# Design review: an antibody Fv against a YafQ family toxin

The starting design is an antibody Fv directed at a type II toxin-antitoxin system YafQ family toxin from Paludisphaera. All structures here are computed models, and every effect on binding is a prediction, not a measurement.

Target: MSRKRKGERRGPEPTSSTPPEPPPPLTPVFTSQFKRDMKVLANRGWDVAKLQAVMRTIVGCQPLERSRVDHPLRGEWKGCRDCHVEGDWVLIYEIINSEAIFHRTGTHFDVFGR

Starting design: VH: QVQLQQPGTDLVKPGASVKLSCKASGYSITKANFHWVKQRPGQGLEWIGNIFPKNGNINQNEKFKNKATLTVDKSSSTAYMHLSSLTSEDSAVYYCAIRQRHDVYWGQGTTLTVSS VL: DIVMTQSQKFMSTSVGDRVSVTCKASQNWLAFVAWYQQKPGQSPKALIYSAKYRFSGVPDRFTGSGSGTDFTLTISDVQSEDLTEYFCEQINMDARTFGGGTKLEIK

Modelled complex:
């Protein structure tokens, strides 16, 4: 119970506002190159479930952990974002309207050539 | 209000090609992602592919890789699908669509008849 | 490749009933399933995305559920305008893949 001043009733502030509704999920889109990248990583024995977890976070419009270093790209990748699945494993994606477009995944060298 | 305008019908001969159009209005062309969907009479829906006018990127169903070519003309806000080497199996309604966060907008569809 | 199967092509129901349309994916993926309604001679109308979220303007008698490989569109208090065809769709790495459709008919 909130504390009241003498001679005046001051009830708790009505909080009629509900928490903001989470944004609706994005629709995933996978490029042909992304599919090829996935095959390469699977052949290397990489744990694809780790990548799927990051993609679920992105399509669910949930914040990525700070350790994933999610950031926008420039130049030929303008409009795309880079985040880390783990270590040197990156995921390149783009959000246009309500779609999450997954472009590339793999080592930094696989994706950027350096 | 988003609207997608498609011609209602097209009649073509086997072996020919056709270019189907989808004109968008009420929406920024650079934010669009145009999808194309095929529906043969009495049958279900089949996704052909999509094109992003902003950067020209295309994703396409492998089944249609050698059948359909997707393009866009940003100045006219029009997406195109070119279908080549037409056969009777290409007779269908072809829809274009744009996904919004809370809505999907569909054209009325073009009924293509491939007939000798 | 993920195949979406709607095992019942036709289902009979009555106005006021509750009916469930099912769709089964051949593989477990991101579980990104949508449902569409299509009336004869008309474009599809989007109902549900991401298995359970209604598109704008869709009546709340339409609910989606499911995860993994099994997905359901439930229509409570069926109206006469609901007696039409329903398609599921899953987005996978190869393509957007539609189910074959389920037509609701009057009992």
């Amino acid at each position: 119970m909130s504390r009241k001043r003498k001679g005046e009733r001051r009830g708790p502030e009505p909080t009629s506002s509900t928490p903001p509704e989470p944004p609706p999920p994005l629709t995933p889109v996978f490029t042909s190159q992304f599919k090829r990248d996935m095959k390469v990583l699977a052949n290397r024995g990489w744990d694809v479930a780790k990548l799927q977890a990051v993609m679920r976070t992105i399509v669910g419009c949930q914040p990525l952990e700070r350790s994933r270093v999610d950031h926008p790209l420039r130049g030929e990748w303008k409009g795309c974002r880079d985040c880390h699945v783990e270590g040197d494993w990156v995921l390149i994606y783009e959000i246009i309207n309500s779609e999450a477009i997954f472009h590339r995944t793999g080592t930094h060298f696989d994706v950027f050539g350096r | 209000q988003v609207q997608l305008q498609q011609p209602g019908t097209d009649l073509v001969k086997p072996g020919a090609s056709v270019k189907l159009s989808c004109k968008a209005s009420g929406y920024s062309i650079t934010k669009a992602n145009f999808h194309w969907v095929k529906q043969r009479p009495g049958q279900g829906l089949e996704w052909i592919g999509n094109i992003f006018p902003k950067n020209g990127n295309i994703n396409q169903n492998e089944k249609f890789k050698n059948k359909a070519t997707l393009t866009v003309d940003k100045s006219s806000s029009t997406a195109y699908m070119h279908l080549s080497s037409l056969t009777s199996e290409d007779s269908a309604v072809y829809y274009c669509a744009i996904r919004q966060r809370h809505d999907v907008y569909w054209g009325q569809g073009t009924t293509l008849t491939v007939s000798s | 490749d993920i195949v979406m199967t709607q095992s019942q092509k036709f289902m009979s129901t009555s106005v006021g009933d509750r009916v469930s349309v099912t769709c089964k994916a051949s593989q477990n993926w991101l579980a990104f399933v949508a449902w569409y309604q299509q009336k004869p001679g008309q474009s599809p109308k989007a109902l549900i995305y991401s298995a359970k979220y209604r598109f704008s303007g869709v009546p709340d008698r339409f609910t989606g559920s499911g995860s993994g490989t099994d997905f359901t569109l439930t229509i409570s208090d069926v109206q006469s305008e609901d007696l039409t065809e329903y398609f599921c769709e899953q987005i996978n790495m190869d393509a957007r893949t539609f189910g074959g459709g389920t037509k609701l008919e009057i009992k």

Binder residues carry H: for heavy chain or L: for light chain, and target residues have no prefix. Numbering is sequential along each chain.

The light chain supplies a largely nonpolar surface. L:Trp29, L:Leu30 and L:Met93 gather around target Phe30, while L:Phe32 covers Leu26, Thr27, Pro28 and Val59. The heavy chain's side is more polar, with hydrogen bonds to Thr27, Asn97, Ser98 and Glu99, though H:Phe52 rests against Ile101. Each round is compared with the parent, the best design up to that point.

## Round 1: H:N57D

The H:N57D variant is predicted to bind more tightly than the parent, and replaces it. In CDR-H2, H:Asn57 has no lasting target contact, and the negatively charged aspartate only grazes Thr31. Elsewhere, H:Asn33 loses its packing against Glu99, and L:Met93 its backbone hydrogen bond to Lys35. These contacts do not explain the gain.

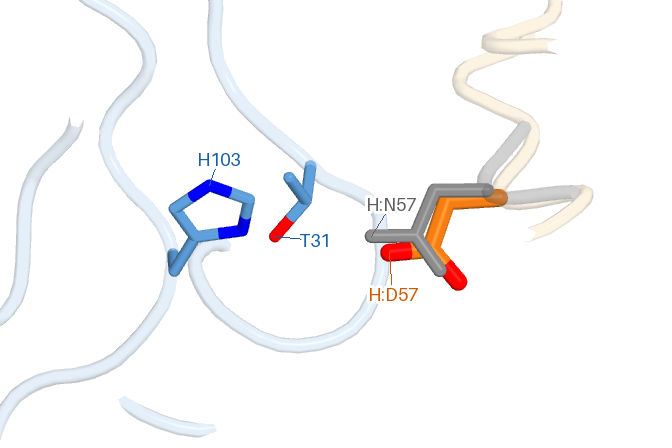
H:N57D, with the old binder overlaid on the new pose, shows the old side chain in gray, the new in orange, and target Thr31 and His103 in blue. In every panel, a dashed line is a polar contact in that particular model; the text follows the consensus of the predictions, so the two can differ.

## Round 2: H:K31D + H:A32F + L:M93V

Introduced together, H:K31D + H:A32F + L:M93V are a large improvement in predicted binding, and all carry forward. H:Asp31 keeps the backbone hydrogen bond to Asn97 and adds contact with Ile96. H:Phe32 reaches Asn97, which alanine does not, although H:Tyr27 loses its bond there. L:Val93 holds Phe30, Phe34 and Lys35 but gives up Met38, which L:Trp29 picks up. Fuller packing may account for the gain, but no single change can be credited.

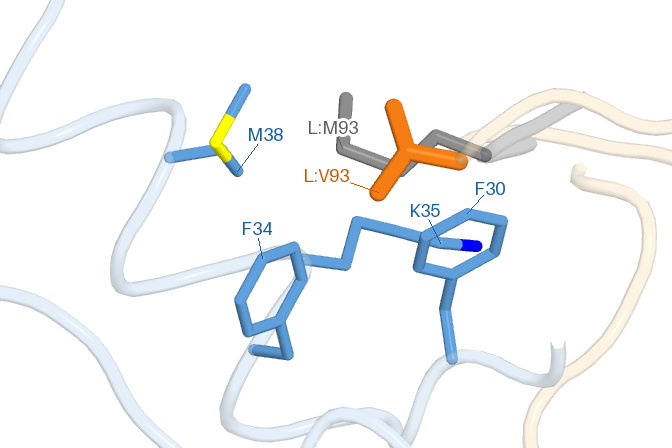
L:M93V beside target Phe30, Phe34, Lys35 and Met38.

## Round 3: H:K54R + H:R99K + L:I91L

With H:K54R + H:R99K + L:I91L, computed affinity sinks far below that of the parent, which stays. H:Arg54 keeps lysine's salt bridge to Glu94, and L:Leu91 adds Phe30 to the existing Pro28 contact. However, H:Arg99 hydrogen-bonds to Thr27, whereas H:Lys99 only brushes Thr27 and Glu99. Hydrogen bonds from H:Asp31 and H:Asn33 also disappear. Losing arginine's broad, hydrogen-bonding guanidinium group is a plausible cause, though it is not isolated.

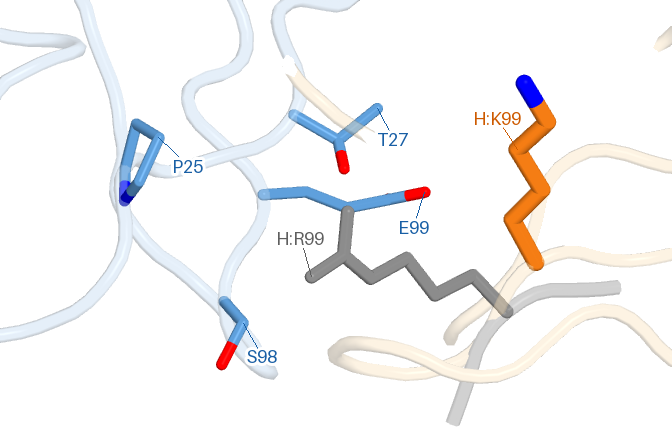
H:R99K with target Pro25, Thr27, Ser98 and Glu99.

## Round 4: H:F32L + H:N59D + H:R101T

H:F32L + H:N59D + H:R101T make modelled binding much weaker and are dropped. H:Leu32 scarcely reaches Asn97, where the phenyl ring rests in the parent. H:Asp59 exchanges asparagine's hydrogen bonds to Lys35 and the Phe30 backbone for packing and a salt bridge with Lys35. H:Thr101 bonds to Ser98, which arginine only skims. The new polar contacts may not repay the lost ring packing and backbone bond.

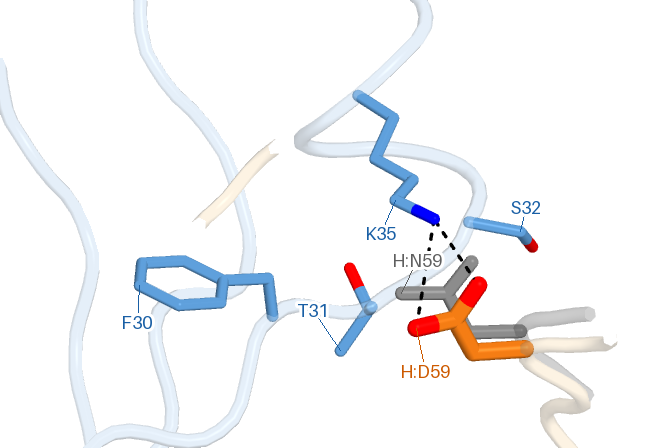
H:N59D near target Phe30, Thr31, Ser32 and Lys35.

## Round 5: H:K54R + L:Y49M

H:K54R + L:Y49M appear in the model to improve binding, giving a new parent. The Glu94 salt bridge persists with H:Arg54. Framework residue L:Tyr49 lies against Pro24 and Pro25, while methionine only grazes Pro25 and Thr27. Meanwhile, H:Arg99 shifts its packing from Thr27 to Ser98 and Glu99 and gains a hydrogen bond to the Pro25 backbone. Removing the tyrosine may let this arginine settle better, but neither change is tested alone.

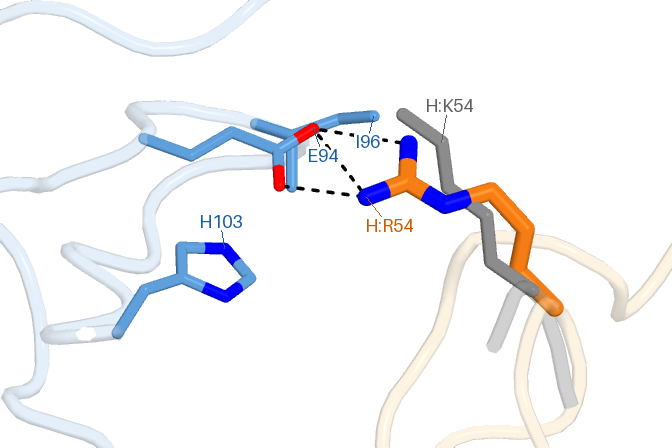
H:K54R with target Glu94, Ile96 and His103.

## Round 6: H:H102G + L:V93I

Incorporating H:H102G + L:V93I is expected to reduce affinity, so the parent stands. H:His102's faint contact with Pro24 gives way to glycine's faint contact with Ser98. L:Ile93 retains valine's partners and adds Met38, but H:Arg101 leaves Pro24 and L:Leu30 leaves Arg56. Glycine may loosen CDR-H3, or the larger isoleucine may shift the fit.

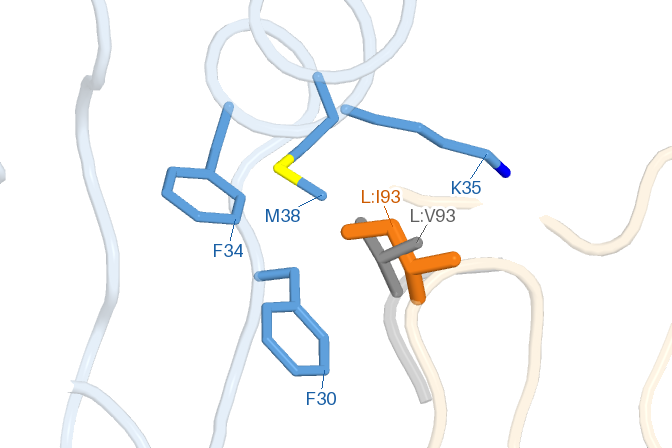
L:V93I against target Phe30, Phe34, Lys35 and Met38.

## Round 7: H:R54I + H:R101K + L:F32M

The H:R54I + H:R101K + L:F32M variant is predicted to bind less tightly than the parent and is set aside. Uncharged H:Ile54 forfeits the Glu94 salt bridge and hardly meets Ile96. L:Met32 keeps Pro28 and Val59 but lacks the ring's coverage of Leu26 and Thr27. H:Lys101 stays on Pro24 and adds a backbone bond to Ser98, making the other two changes likelier causes.

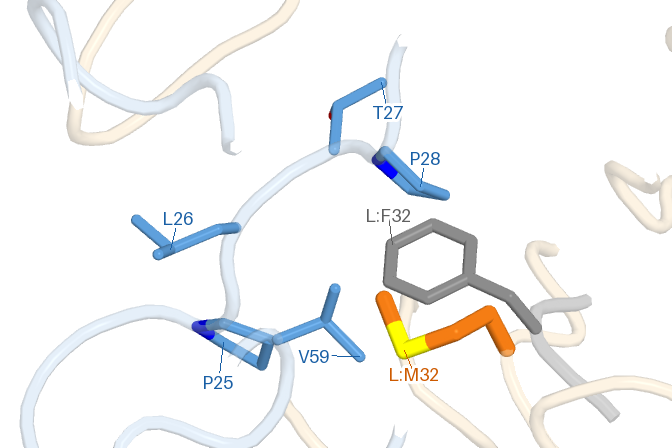
L:F32M with target Pro25, Leu26, Thr27, Pro28 and Val59.

## Round 8: H:D57L

Introduced alone, H:D57L is a setback for predicted binding and is not kept. In the current parent, H:Asp57 sits against Thr31 and hydrogen-bonds to both the backbone and side chain of Ser32, at the start of a helix. Leucine has a similar shape but no side-chain acceptors, and merely brushes Thr31. This site appears to reward hydrogen bonding over nonpolar bulk.

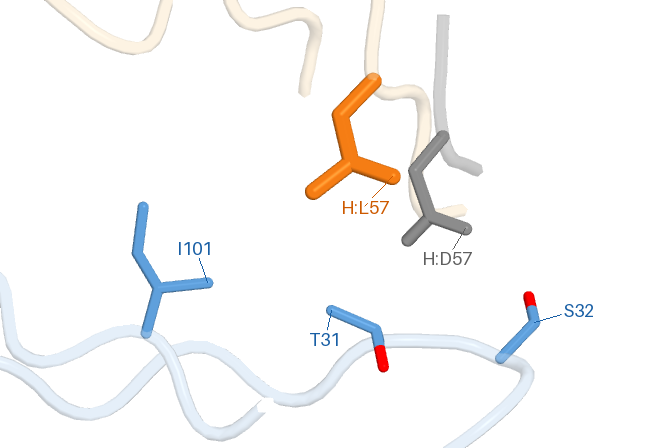
H:D57L beside target Thr31, Ser32 and Ile101.

## Round 9: L:V93G

The L:V93G variant's computed affinity falls below the parent's, so valine stays. Its side chain nestles against Phe30, Phe34 and Lys35, whereas glycine offers only a hydrogen bond between its backbone and that of Phe30. That bond and the contacts gained elsewhere apparently cannot replace the nonpolar packing. Added loop flexibility may also contribute.

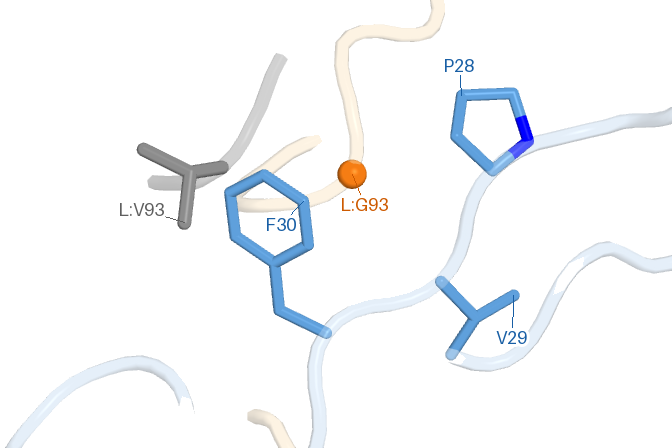
L:V93G, with the old binder overlaid on the new pose, near target Pro28, Val29 and Phe30.

## Round 10: L:L30I

L:L30I makes little difference to modelled binding, and the parent is retained. Both isomers touch Pro28 and Met55, with isoleucine exchanging Arg56 for Gln52. The patch seems to accept either branching pattern in a nonpolar side chain of this size.

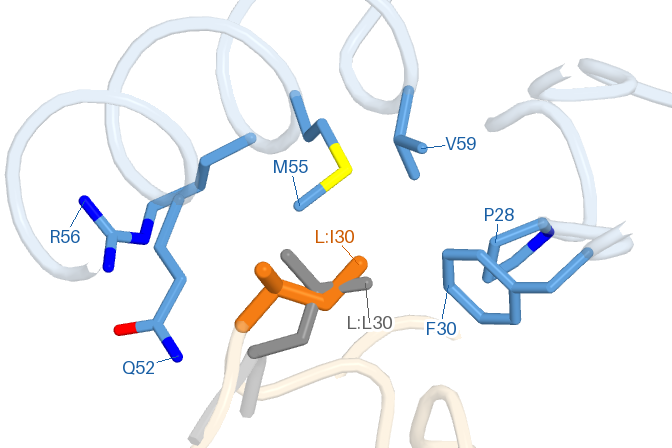
L:L30I among target Pro28, Phe30, Gln52, Met55, Arg56 and Val59.

## Round 11: H:R101A + L:Y53L

H:R101A + L:Y53L appear to have essentially no effect on predicted binding and are not adopted. Both positions lose contact with Pro24, but H:Ala101 gains a backbone bond to Ser98 and L:Leu53 still covers Pro25. L:Trp29 also trades Phe30, Gln52 and Met55 for Val48. The Pro24 contacts may be dispensable, although gains and losses could be cancelling.

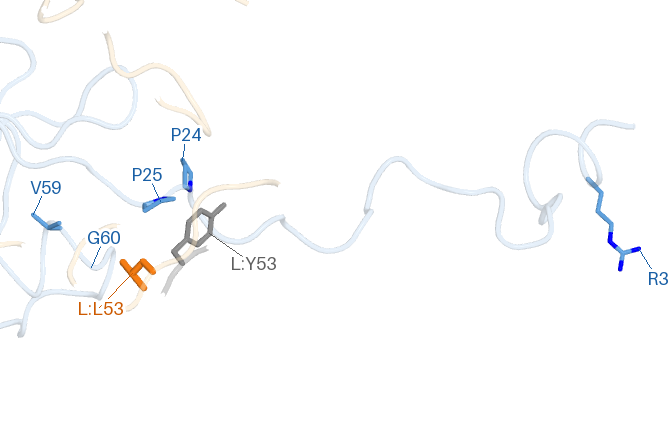
L:Y53L with target Arg3, Pro24, Pro25, Val59 and Gly60.

## Round 12: L:S56N + L:D94N

Incorporating L:S56N + L:D94N is expected to leave affinity about level, and the parent continues. Neither L:Ser56 nor its replacement holds a target contact. L:Asn94 lies against Lys35, which aspartate only skims. With no steady salt bridge there in the parent, removing the charge plausibly costs little.

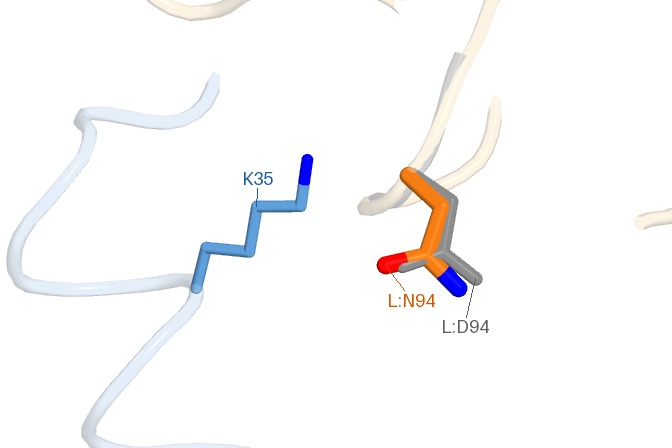
L:D94N next to target Lys35.

## Round 13: H:F52S + H:R54K + L:L30M

The H:F52S + H:R54K + L:L30M variant is predicted to bind less tightly than the parent and is discarded. Small, polar H:Ser52 loses the ring's contact with Ile101. H:Lys54 preserves the Glu94 salt bridge. L:Met30 keeps Met55 but moves from Pro28 and Arg56 to Met38 and Gln52, while H:Asp31 and L:Trp29 lose backbone bonds. Uncovering Ile101 is one reasonable explanation among several.

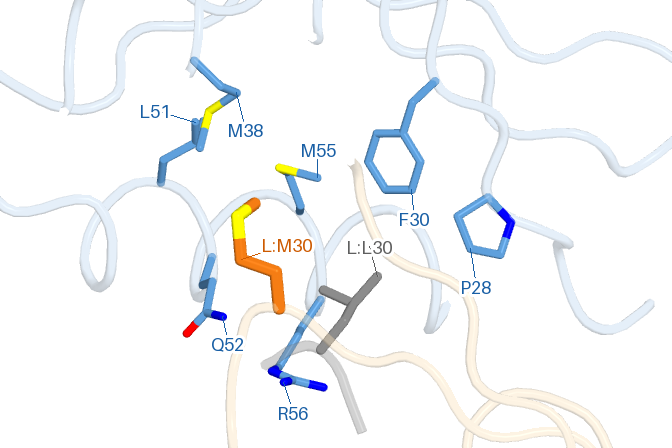
L:L30M among target Pro28, Phe30, Met38, Gln52, Met55 and Arg56.

## Round 14: H:D31N + H:D57S + H:R99K

Introduced together, H:D31N + H:D57S + H:R99K are a large setback for computed binding, and none is kept. H:Asn31 preserves the contacts with Ile96 and Asn97. H:Ser57 loses the bonds to Ser32 and only grazes Thr31. H:Lys99 still bonds to Thr27, but its backbone partner switches from Pro25 to Ser98. Round 8 points to H:D57S as a likely contributor, and round 3 casts suspicion on H:R99K too.

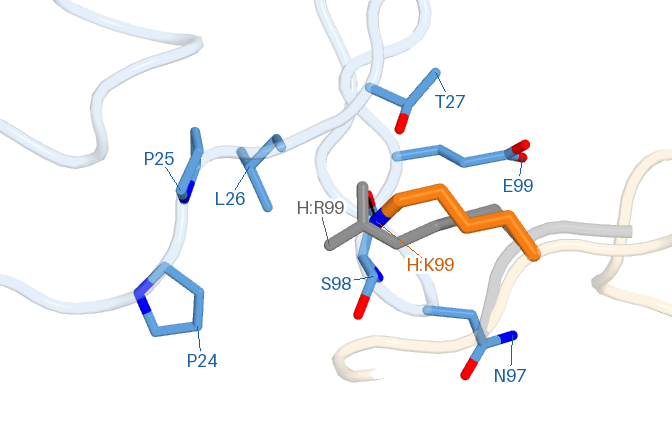
H:R99K near target Pro25, Thr27, Asn97, Ser98 and Glu99.

## Round 15: H:R101K

The H:R101K variant's predicted affinity stays roughly level with the parent's, so arginine remains. Both long, basic side chains lean on Pro24, suggesting that the guanidinium group adds little here. This also supports tracing the decline in round 7 to its other changes.

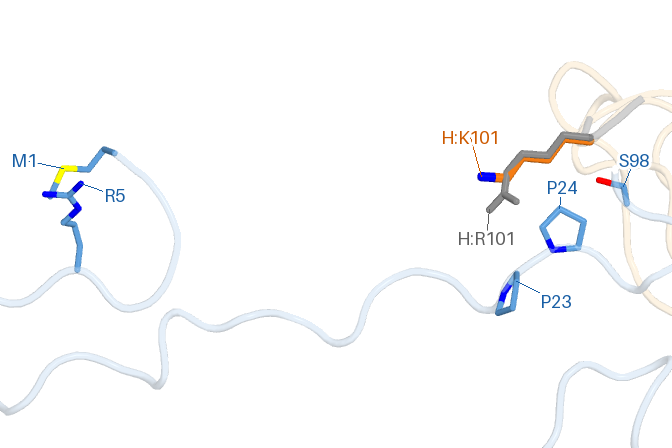
H:R101K with target Met1, Arg5, Pro23, Pro24 and Ser98.

## Round 16: H:F52V + H:R101Q + L:F32L

H:F52V + H:R101Q + L:F32L make modelled binding much weaker, leaving the parent in place. H:Val52 falls short of Ile101, and L:Leu32 keeps Val59 but abandons Leu26, Thr27 and Pro28. H:Gln101 swaps Pro24 for a backbone bond to Ser98, as alanine does in the neutral round 11. Loss of the two aromatic rings is therefore the likelier cause.

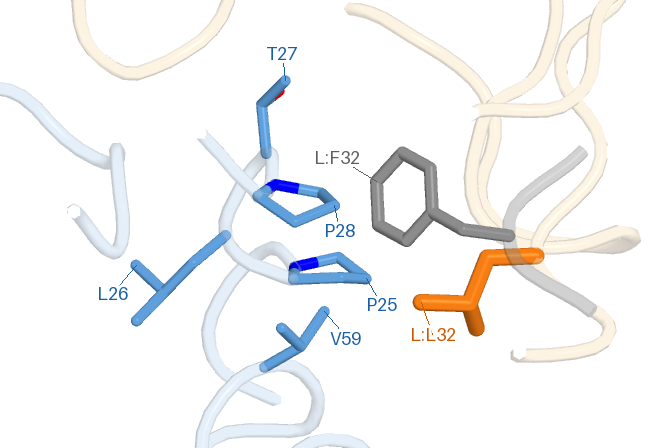
L:F32L beside target Pro25, Leu26, Thr27, Pro28 and Val59.

## The final design

The best design is the one from round 5, predicted to bind far better than the start. It carries H:K31D + H:A32F + H:K54R + H:N57D + L:Y49M + L:M93V, and its interface is modelled with confidence.

Final design: VH: QVQLQQPGTDLVKPGASVKLSCKASGYSITDFNFHWVKQRPGQGLEWIGNIFPRNGDINQNEKFKNKATLTVDKSSSTAYMHLSSLTSEDSAVYYCAIRQRHDVYWGQGTTLTVSS VL: DIVMTQSQKFMSTSVGDRVSVTCKASQNWLAFVAWYQQKPGQSPKALIMSAKYRFSGVPDRFTGSGSGTDFTLTISDVQSEDLTEYFCEQINVDARTFGGGTKLEIK

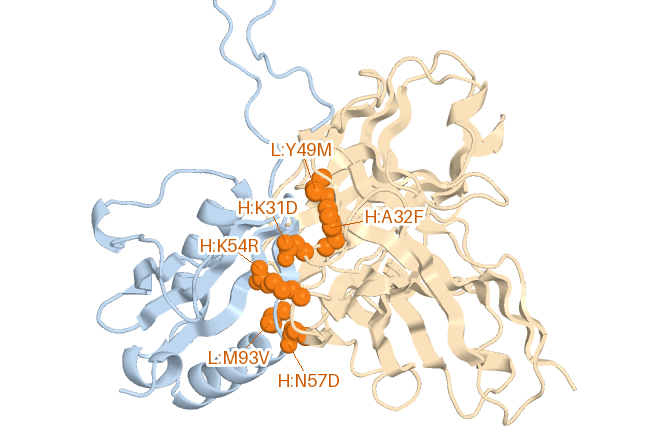
The final complex, with the target pale blue, the binder pale orange, and side chains that differ from the start as orange spheres.

## What this target wants

The predictions favor nonpolar cover around target Pro28 and Phe30, combined with well-placed polar groups from the heavy chain. The clearest evidence comes from single changes. H:Asp57, facing Thr31 and Ser32, outperforms asparagine and leucine. L:Val93, against Phe30, Phe34 and Lys35, outperforms glycine, and combined changes show no advantage for larger residues there.

Less directly, the predictions favor aromatic rings at L:Phe32, over Leu26 to Pro28, at H:Phe52, on Ile101, and at H:Phe32, on Asn97. They also favor a positive residue such as H:Arg54 opposite Glu94, H:Arg99 bonding to Pro25 and Thr27, and H:Asn59 bonding to the Phe30 backbone. L:Trp29 makes broad contact but is never varied.

There is room for isoleucine at L:Leu30 and lysine at H:Arg101, and probably for variation at L:Tyr53, L:Ser56 and L:Asp94. The models argue against shrinking the interface phenylalanines, placing glycine in the CDR3 positions tried, or assuming that lysine can stand in for H:Arg99. A new salt bridge or hydrogen bond should always be weighed against the contacts it displaces.